The target is a metal-binding domain-containing protein from Methylococcales, possibly just one domain of it: MDTEPRVCDLCSLPVIPPGFSLNTTSGLKVFCCEGCEGIYAMLHEADILPEAGPARAGSPDLPLSSDDR

The starting design is an antibody Fv: VH: EVQLVESGGGLVQPGGSLRLSCAASGFTSSPAILNWVRQAPGKGLEWVSYILFGGGRTYYADSVKGRFTISRDNAKNSLYLQMNSLRAEDTAVYYCARRQLSEEEEGGLSLEEYWGQGTLVTVSS VL: DIVMTQSPLSLPVTPGEPASISCRSSQSLLTSNGINLIDWYLQKPGQSPQLLIYLGFNRASGVPDRFSGSGSGTDFTLKISRVEAEDVGVYYCMQFKKGITFGQGTRLEIK

The predicted pose of the binder on its target:
Amino acid sequence: MDTEPRVCDLCSLPVIPPGFSLNTTSGLKVFCCEGCEGIYAMLHEADILPEAGPARAGSPDLPLSSDDR
Amino acid sequence: EVQLVESGGGLVQPGGSLRLSCAASGFTSSPAILNWVRQAPGKGLEWVSYILFGGGRTYYADSVKGRFTISRDNAKNSLYLQMNSLRAEDTAVYYCARRQLSEEEEGGLSLEEYWGQGTLVTVSS
Amino acid sequence: DIVMTQSPLSLPVTPGEPASISCRSSQSLLTSNGINLIDWYLQKPGQSPQLLIYLGFNRASGVPDRFSGSGSGTDFTLKISRVEAEDVGVYYCMQFKKGITFGQGTRLEIK
Repeated sequence: MDTEPRVCDLCSLPVIPPGFSLNTTSGLKVFCCEGCEGIYAMLHEADILPEAGPARAGSPDLPLSSDDR
Repeated sequence: EVQLVESGGGLVQPGGSLRLSCAASGFTSSPAILNWVRQAPGKGLEWVSYILFGGGRTYYADSVKGRFTISRDNAKNSLYLQMNSLRAEDTAVYYCARRQLSEEEEGGLSLEEYWGQGTLVTVSS
Repeated sequence: DIVMTQSPLSLPVTPGEPASISCRSSQSLLTSNGINLIDWYLQKPGQSPQLLIYLGFNRASGVPDRFSGSGSGTDFTLKISRVEAEDVGVYYCMQFKKGITFGQGTRLEIK
């Protein structure tokens, strides 16, 4: 129970669950809105890893099918 | 020379299906955010869907959820829109658009955005 | 859903005169780092839309400096300091904070 609240990796506003997330070569990035996710994706596209499923629901990555590779 | 070319539009009956394609050429960098935007005859712009390059994350307008599927093929540098269960209100010119954003040396942001010419989809019995 | 409301919807302008187009969003588009998640587009007659202003106030490549964007939060303005004949068309604001929503469009015409 030592987990701190996450802040948006683009704008530093608090991320209200479920939030938005992208898996990257430097770890999980979280965002407060679609717009911040999109800006981050455009700026750091080389670092973004393929998704295993619809983790967009804002939860930490859930075990989902990996067939979308 | 940078270019986006849509294809696959045409006349289809209600309940039918079409697959739109958008071929990109002349780009030297990875894609960023790829969009489908439509415009009914004489009407304004309506966003349909977009896909993030990184991770393949997709988003849809409520009016098309469950009926339309956006996808991409990076090897062919192409964007697709599979349209199923078509309705009369889907009649529109469909544009693809590509958004790229980068940081400039001085810390500013630079956005480039490219649009195709559009392809007409007519849904009529 | 974020609603984008433009005014006026029709804007006749004498060449050489300024023009101003308002766009209001139903929710704030501002991020904490000072970025507003709004773009402006022009669709000239018979053409595809083209980006004019991105992230509130930045001119897209090739856009003349007579075009400027301003505003923050929920209220945004596109200004043309001196309208030219080539500026005729329909102007749209667009938000991308939550989904993507365009305004209704403002038709600029030379009178």

Binder residues carry H: or L: for the heavy or light chain, target residues have no prefix, and numbering is sequential along each chain. All structures and outcomes are computed, with a prediction rather than an assay deciding each comparison.

The Fv sits over the target helix that begins at E34. H:Y50, H:Y59 and H:R57 meet the acidic E34 and E37, while H:A32, H:I33 and H:L101 gather around M42. CDR-L3 hydrogen-bonds to the start of the helix, and CDR-L1 lies against the C11 loop. Each mutant is compared with its parent, the best design so far.

## Mutant 1

Against the parent, H:Y50F with H:G54R and L:L37M is predicted to give a poorer binder. No reliable pose emerges. Phenylalanine lacks the hydroxyl H:Y50 offers E34, but the arginine near I48 or the methionine over G35 could also be responsible.

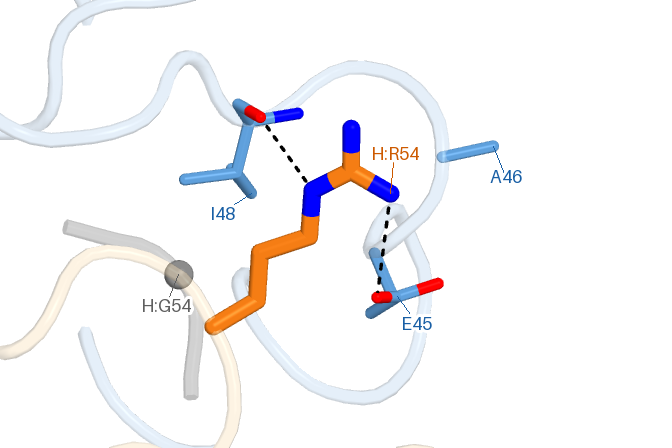
H:G54R near E45, A46 and I48, with the old side chain gray, the new one orange and target residues blue. Only one of the repeated predictions is pictured each time, with dashes for its possible hydrogen bonds; the text follows the consensus of the predictions, so the two can differ.

## Mutant 2

The H:L109H, L:L55Y mutant is computed to be less able to bind. Histidine puts a polar ring where leucine lies against L43, and tyrosine adds bulk near I39. Either might disturb this hydrophobic patch, though the complex is too uncertain to tell.

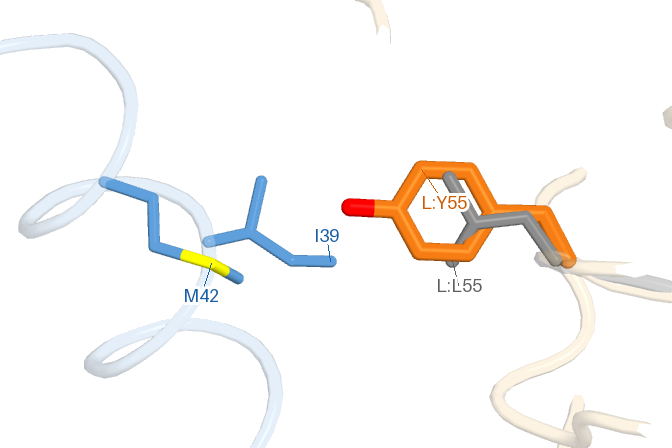
L:L55Y near I39 and M42, with the mutant laid onto the parent's pose.

## Mutant 3

If H:Y50L and H:G55D are made, the Fv is expected to bind worse. Its placement becomes uncertain. Leucine cannot hydrogen-bond to E34, and aspartate may be repelled by E51, whose backbone pairs with H:G55 in the parent.

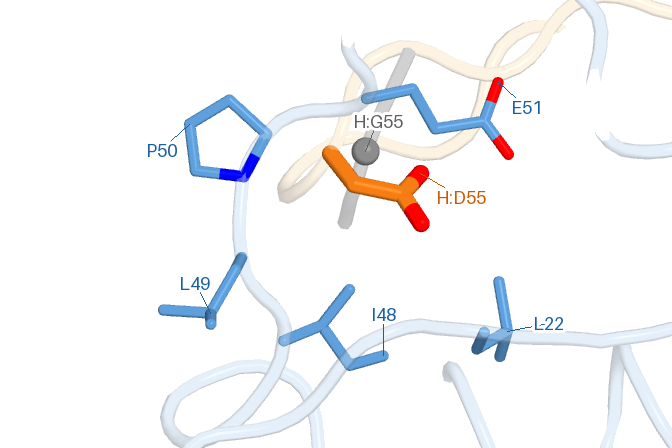
H:G55D near L22 and I48 to E51, with the mutant laid onto the parent's pose.

## Mutant 4

According to the prediction, the H:I33N, H:R57W, L:G99N mutant binds worse than the parent. There is no dependable pose, only suspects. Tryptophan cannot make arginine's salt bridges to E37 and E51, H:N33 is polar where isoleucine covers G38 and M42, and L:N99 may distort the backbone that bonds to E34.

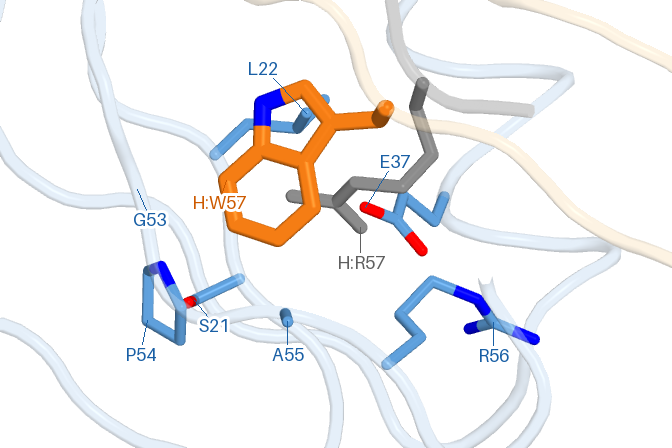
H:R57W with S21, L22, E37 and G53 to R56.

## Mutant 5

Given H:A32Y, H:R57L and L:G99L, the model expects diminished binding. It cannot settle on a pose. Again the charge facing E37 goes and the glycine at E34 gains a side chain, while tyrosine may crowd M42, where alanine fits.

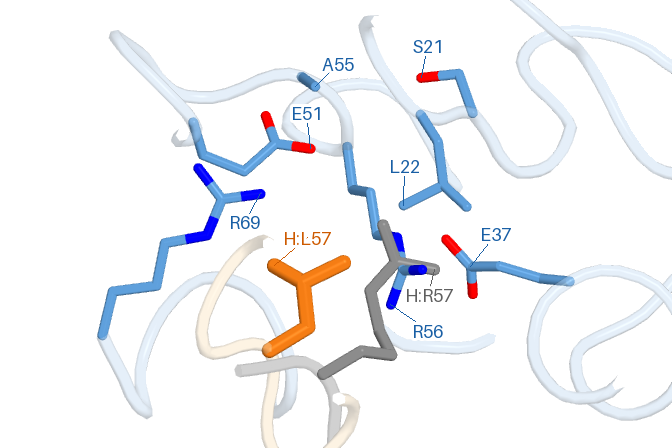
H:R57L with S21, L22, E37, E51, A55 and R56.

## Mutant 6

The H:A32Y, H:T58S, L:L37I mutant shows poorer predicted binding. Its docking is unresolved. H:T58 has no consistent target contact, so suspicion falls on the bulky tyrosine at M42 or the differently branched isoleucine over G35.

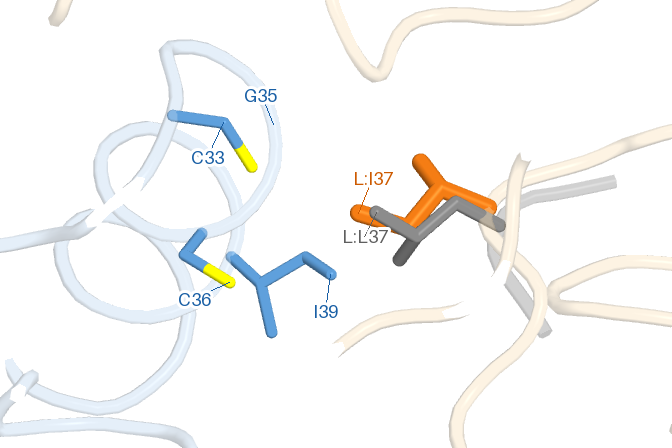
L:L37I with C33, G35, C36 and I39.

## Mutant 7

H:Y59K with H:L101I is predicted to leave a poorer binder than the parent. Lysine might seem suited to E34 and E37, but it gives up a ring resting on one and a hydroxyl bonded to the other. Isoleucine also reshapes the side chain facing I39, M42 and L43. Without a trustworthy pose, the cause stays open.

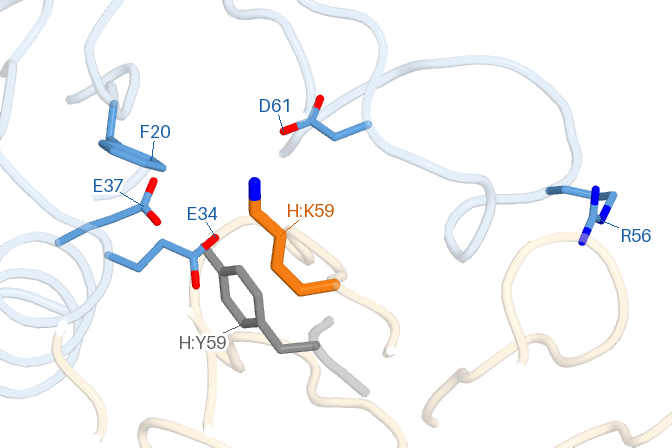
H:Y59K with F20, E34, E37, R56 and D61.

## Mutant 8

The H:I33V, H:L52P, H:R99A mutant is predicted to bind less well. No convincing complex forms. All three swaps shorten side chains facing the helix: H:I33 over G38 and M42, H:L52 against E37 and A41, and H:R99 just grazing M42. Proline may also strain CDR-H2.

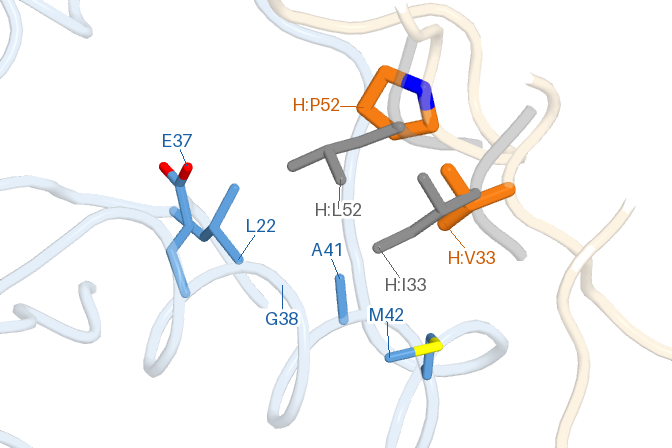
H:L52P and H:I33V near L22, E37, G38, A41 and M42, with the mutant laid onto the parent's pose.

## Mutant 9

With L:T31M, the Fv is expected to bind better. Threonine only brushes C11 and C36, whereas methionine nestles against both and reaches L10 and I39 as the pose shifts. A longer, flexible, nonpolar side chain probably fills the space between loop and helix. This mutant becomes the parent.

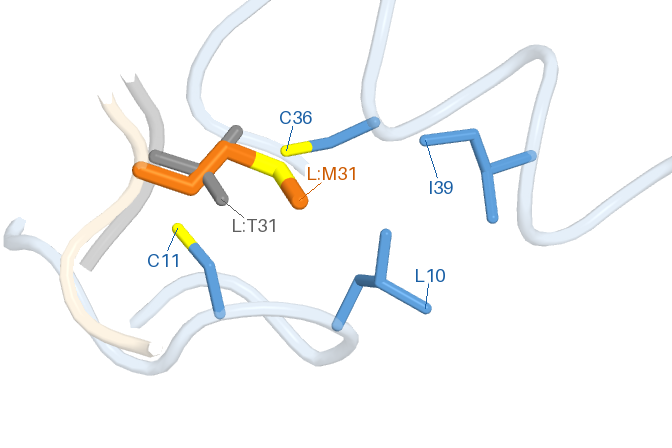
L:T31M with L10, C11, C36 and I39.

## Mutant 10

The prediction has L:K97Y binding worse than the parent. Lysine lies along C33 while its backbone bonds to E34 and G35, and with tyrosine the pose is no longer well defined. A rigid ring may fit badly here, or the positive charge may be missed near the acidic helix.

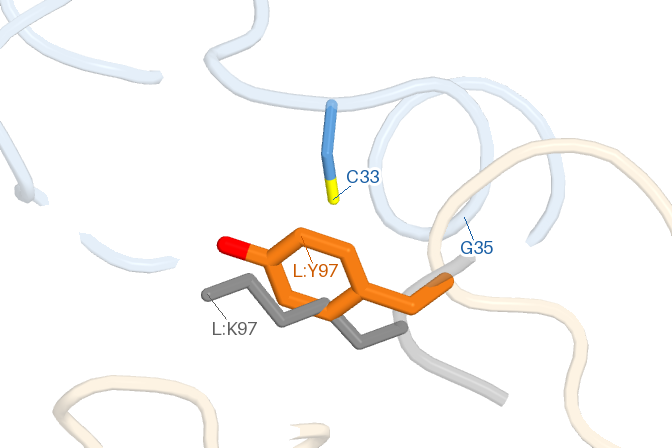
L:K97Y with C33 and G35.

## Mutant 11

Given H:P31L and H:L101Y, the model expects reduced binding. The arrangement is too uncertain to read. Tyrosine may be too large for leucine's place on M42 and L43, and losing the proline, which skims E45, could loosen CDR-H1.

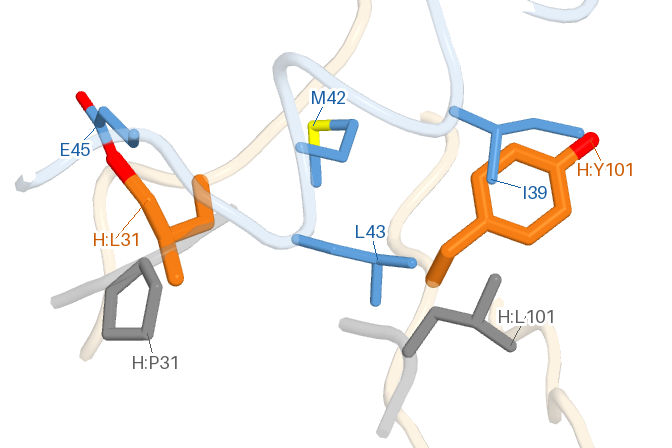
H:L101Y and H:P31L with I39, M42, L43 and E45.

## Mutant 12

The H:G55S, H:R57K mutant shows far better predicted binding. In the current parent, H:G55 only grazes I48 to E51; serine restores the backbone hydrogen bond to E51 seen at the start. Lysine keeps arginine's bond to the S21 backbone and its salt bridge to E37, and also lies against E37 and E51. The pose shifts, and a less flexible loop and a slimmer cation may both help. Both swaps are carried forward.

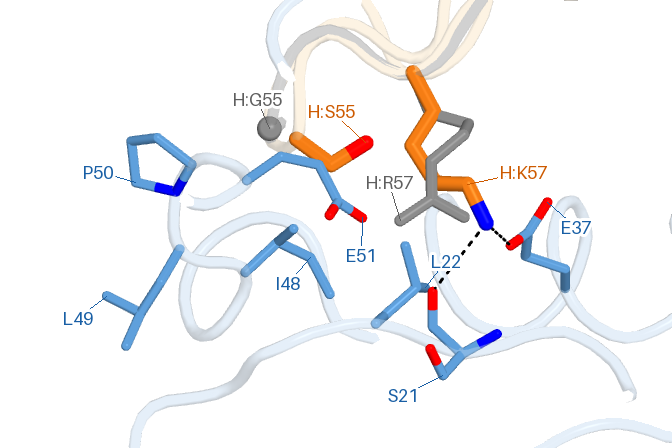
H:R57K and H:G55S with S21, L22, E37 and I48 to E51, the parent laid onto the new pose.

## Mutant 13

H:Y59F is predicted to leave a far poorer binder. The ring still rests on F20 and E34, but the hydrogen bond to E37 is gone, and H:K57 loses its packing against E37. Only a hydroxyl has been removed, which suggests that it organizes the contacts around this glutamate.

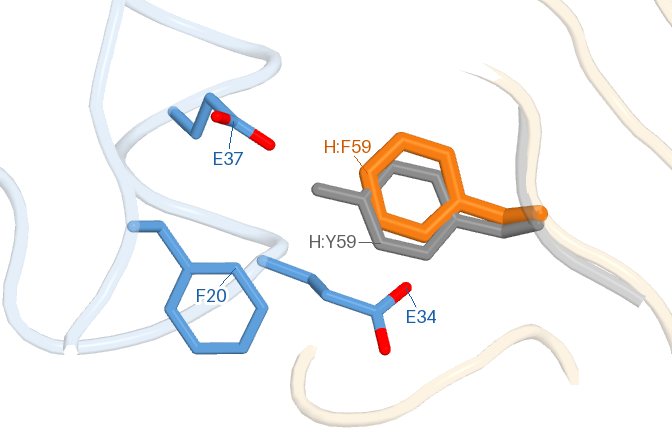
H:Y59F with F20, E34 and E37.

## Mutant 14

The H:S30R, L:K97R, L:K98N mutant is computed to be better able to bind. Where serine hardly reaches E45, H:R30 lies against it and forms a salt bridge. L:R97 keeps lysine's contacts with C33, E34 and G35, and L:N98 remains peripheral. The new salt bridge is the likeliest explanation, though the pose also shifts and no swap is tested alone. All three pass into the parent.

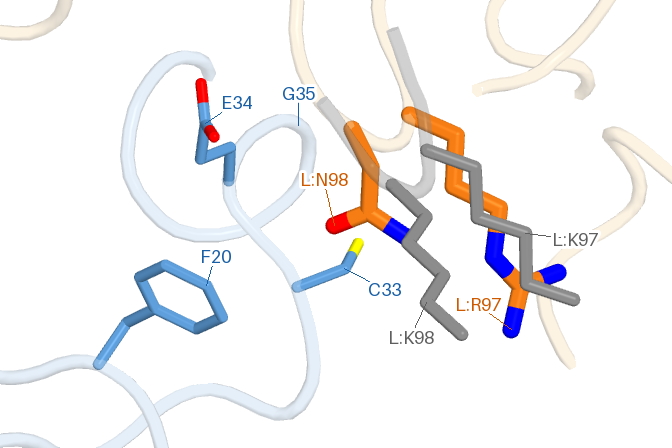
L:K97R and L:K98N with F20, C33, E34 and G35.

## Mutant 15

If H:L101I and L:F96W are made, binding is expected to worsen. Their own contacts do not explain it: isoleucine still meets M42 and L43, and tryptophan still covers G35 and I39 and keeps the backbone bond to G35. The cost may lie in the shifted pose, where H:R30 leaves E45 and H:A32 leaves M42, despite new packing by H:P31 and H:L109.

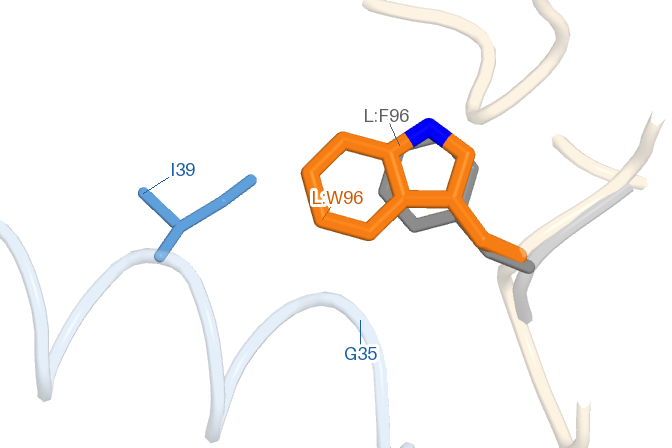
L:F96W with G35 and I39, the parent laid onto the new pose.

## Mutant 16

According to the prediction, the H:R30K, H:K57R, L:I35L mutant binds far worse than the parent. H:K30 fails to hold E45. H:R57 keeps the S21 and E37 bonds but lacks lysine's packing on E37 and E51, and L:L35 loses a faint contact with I39. As the pose moves, H:P31 and H:L52 gain packing, but H:A32 and H:L111 leave M42 and L:N33 leaves C11. Keeping the charges is apparently not enough, though the three effects cannot be separated.

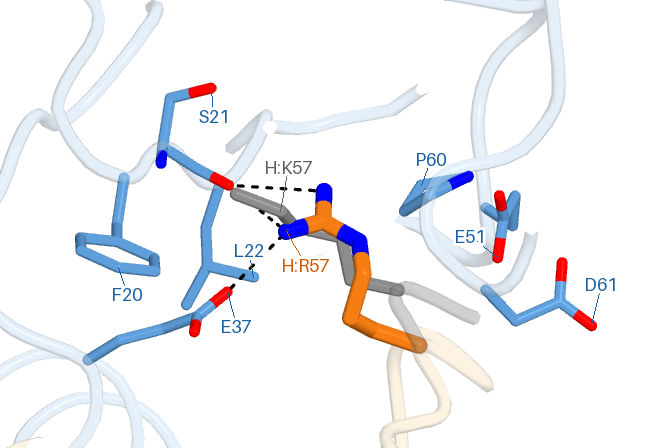
H:K57R with F20, S21, L22, E37, E51, P60 and D61.

## The resulting design

The best design is mutant 14, carrying H:S30R, H:G55S, H:R57K, L:T31M, L:K97R and L:K98N. It is predicted to bind far better than the start, with moderate confidence in the modelled interface.

Its sequence is: VH: EVQLVESGGGLVQPGGSLRLSCAASGFTSRPAILNWVRQAPGKGLEWVSYILFGSGKTYYADSVKGRFTISRDNAKNSLYLQMNSLRAEDTAVYYCARRQLSEEEEGGLSLEEYWGQGTLVTVSS VL: DIVMTQSPLSLPVTPGEPASISCRSSQSLLMSNGINLIDWYLQKPGQSPQLLIYLGFNRASGVPDRFSGSGSGTDFTLKISRVEAEDVGVYYCMQFRNGITFGQGTRLEIK

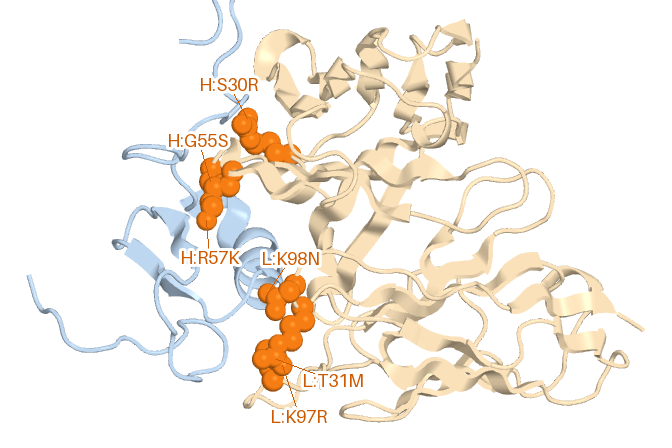
The whole final complex, target pale blue and binder pale orange, with side chains that differ from the start as orange spheres.

## What this target wants

The predictions favor well-placed polar partners for the helix's glutamates: H:Y59 and H:K57 at E37, H:Y50 and the L:G99 backbone at E34, and H:R30 at E45. Beyond the helix, they favor a small, uncharged residue at H:55, its backbone paired with E51.

On the hydrophobic face, they favor a long, flexible side chain such as L:M31 against C11 and C36, and the existing H:A32, H:I33 and H:L101 around M42. L:L37 and L:F96 cover G35 and I39, while lysine or arginine at L:97 lies along C33 with its backbone bonded to E34 and G35.

The clearest things to avoid, each tested alone, are removing the H:Y59 hydroxyl and putting tyrosine at L:97. Evidence from combined swaps is weaker, but it argues against losing the H:Y50 hydroxyl or the H:57 charge, adding aromatic bulk around M42, replacing L:G99, and treating lysine and arginine as interchangeable in the heavy chain.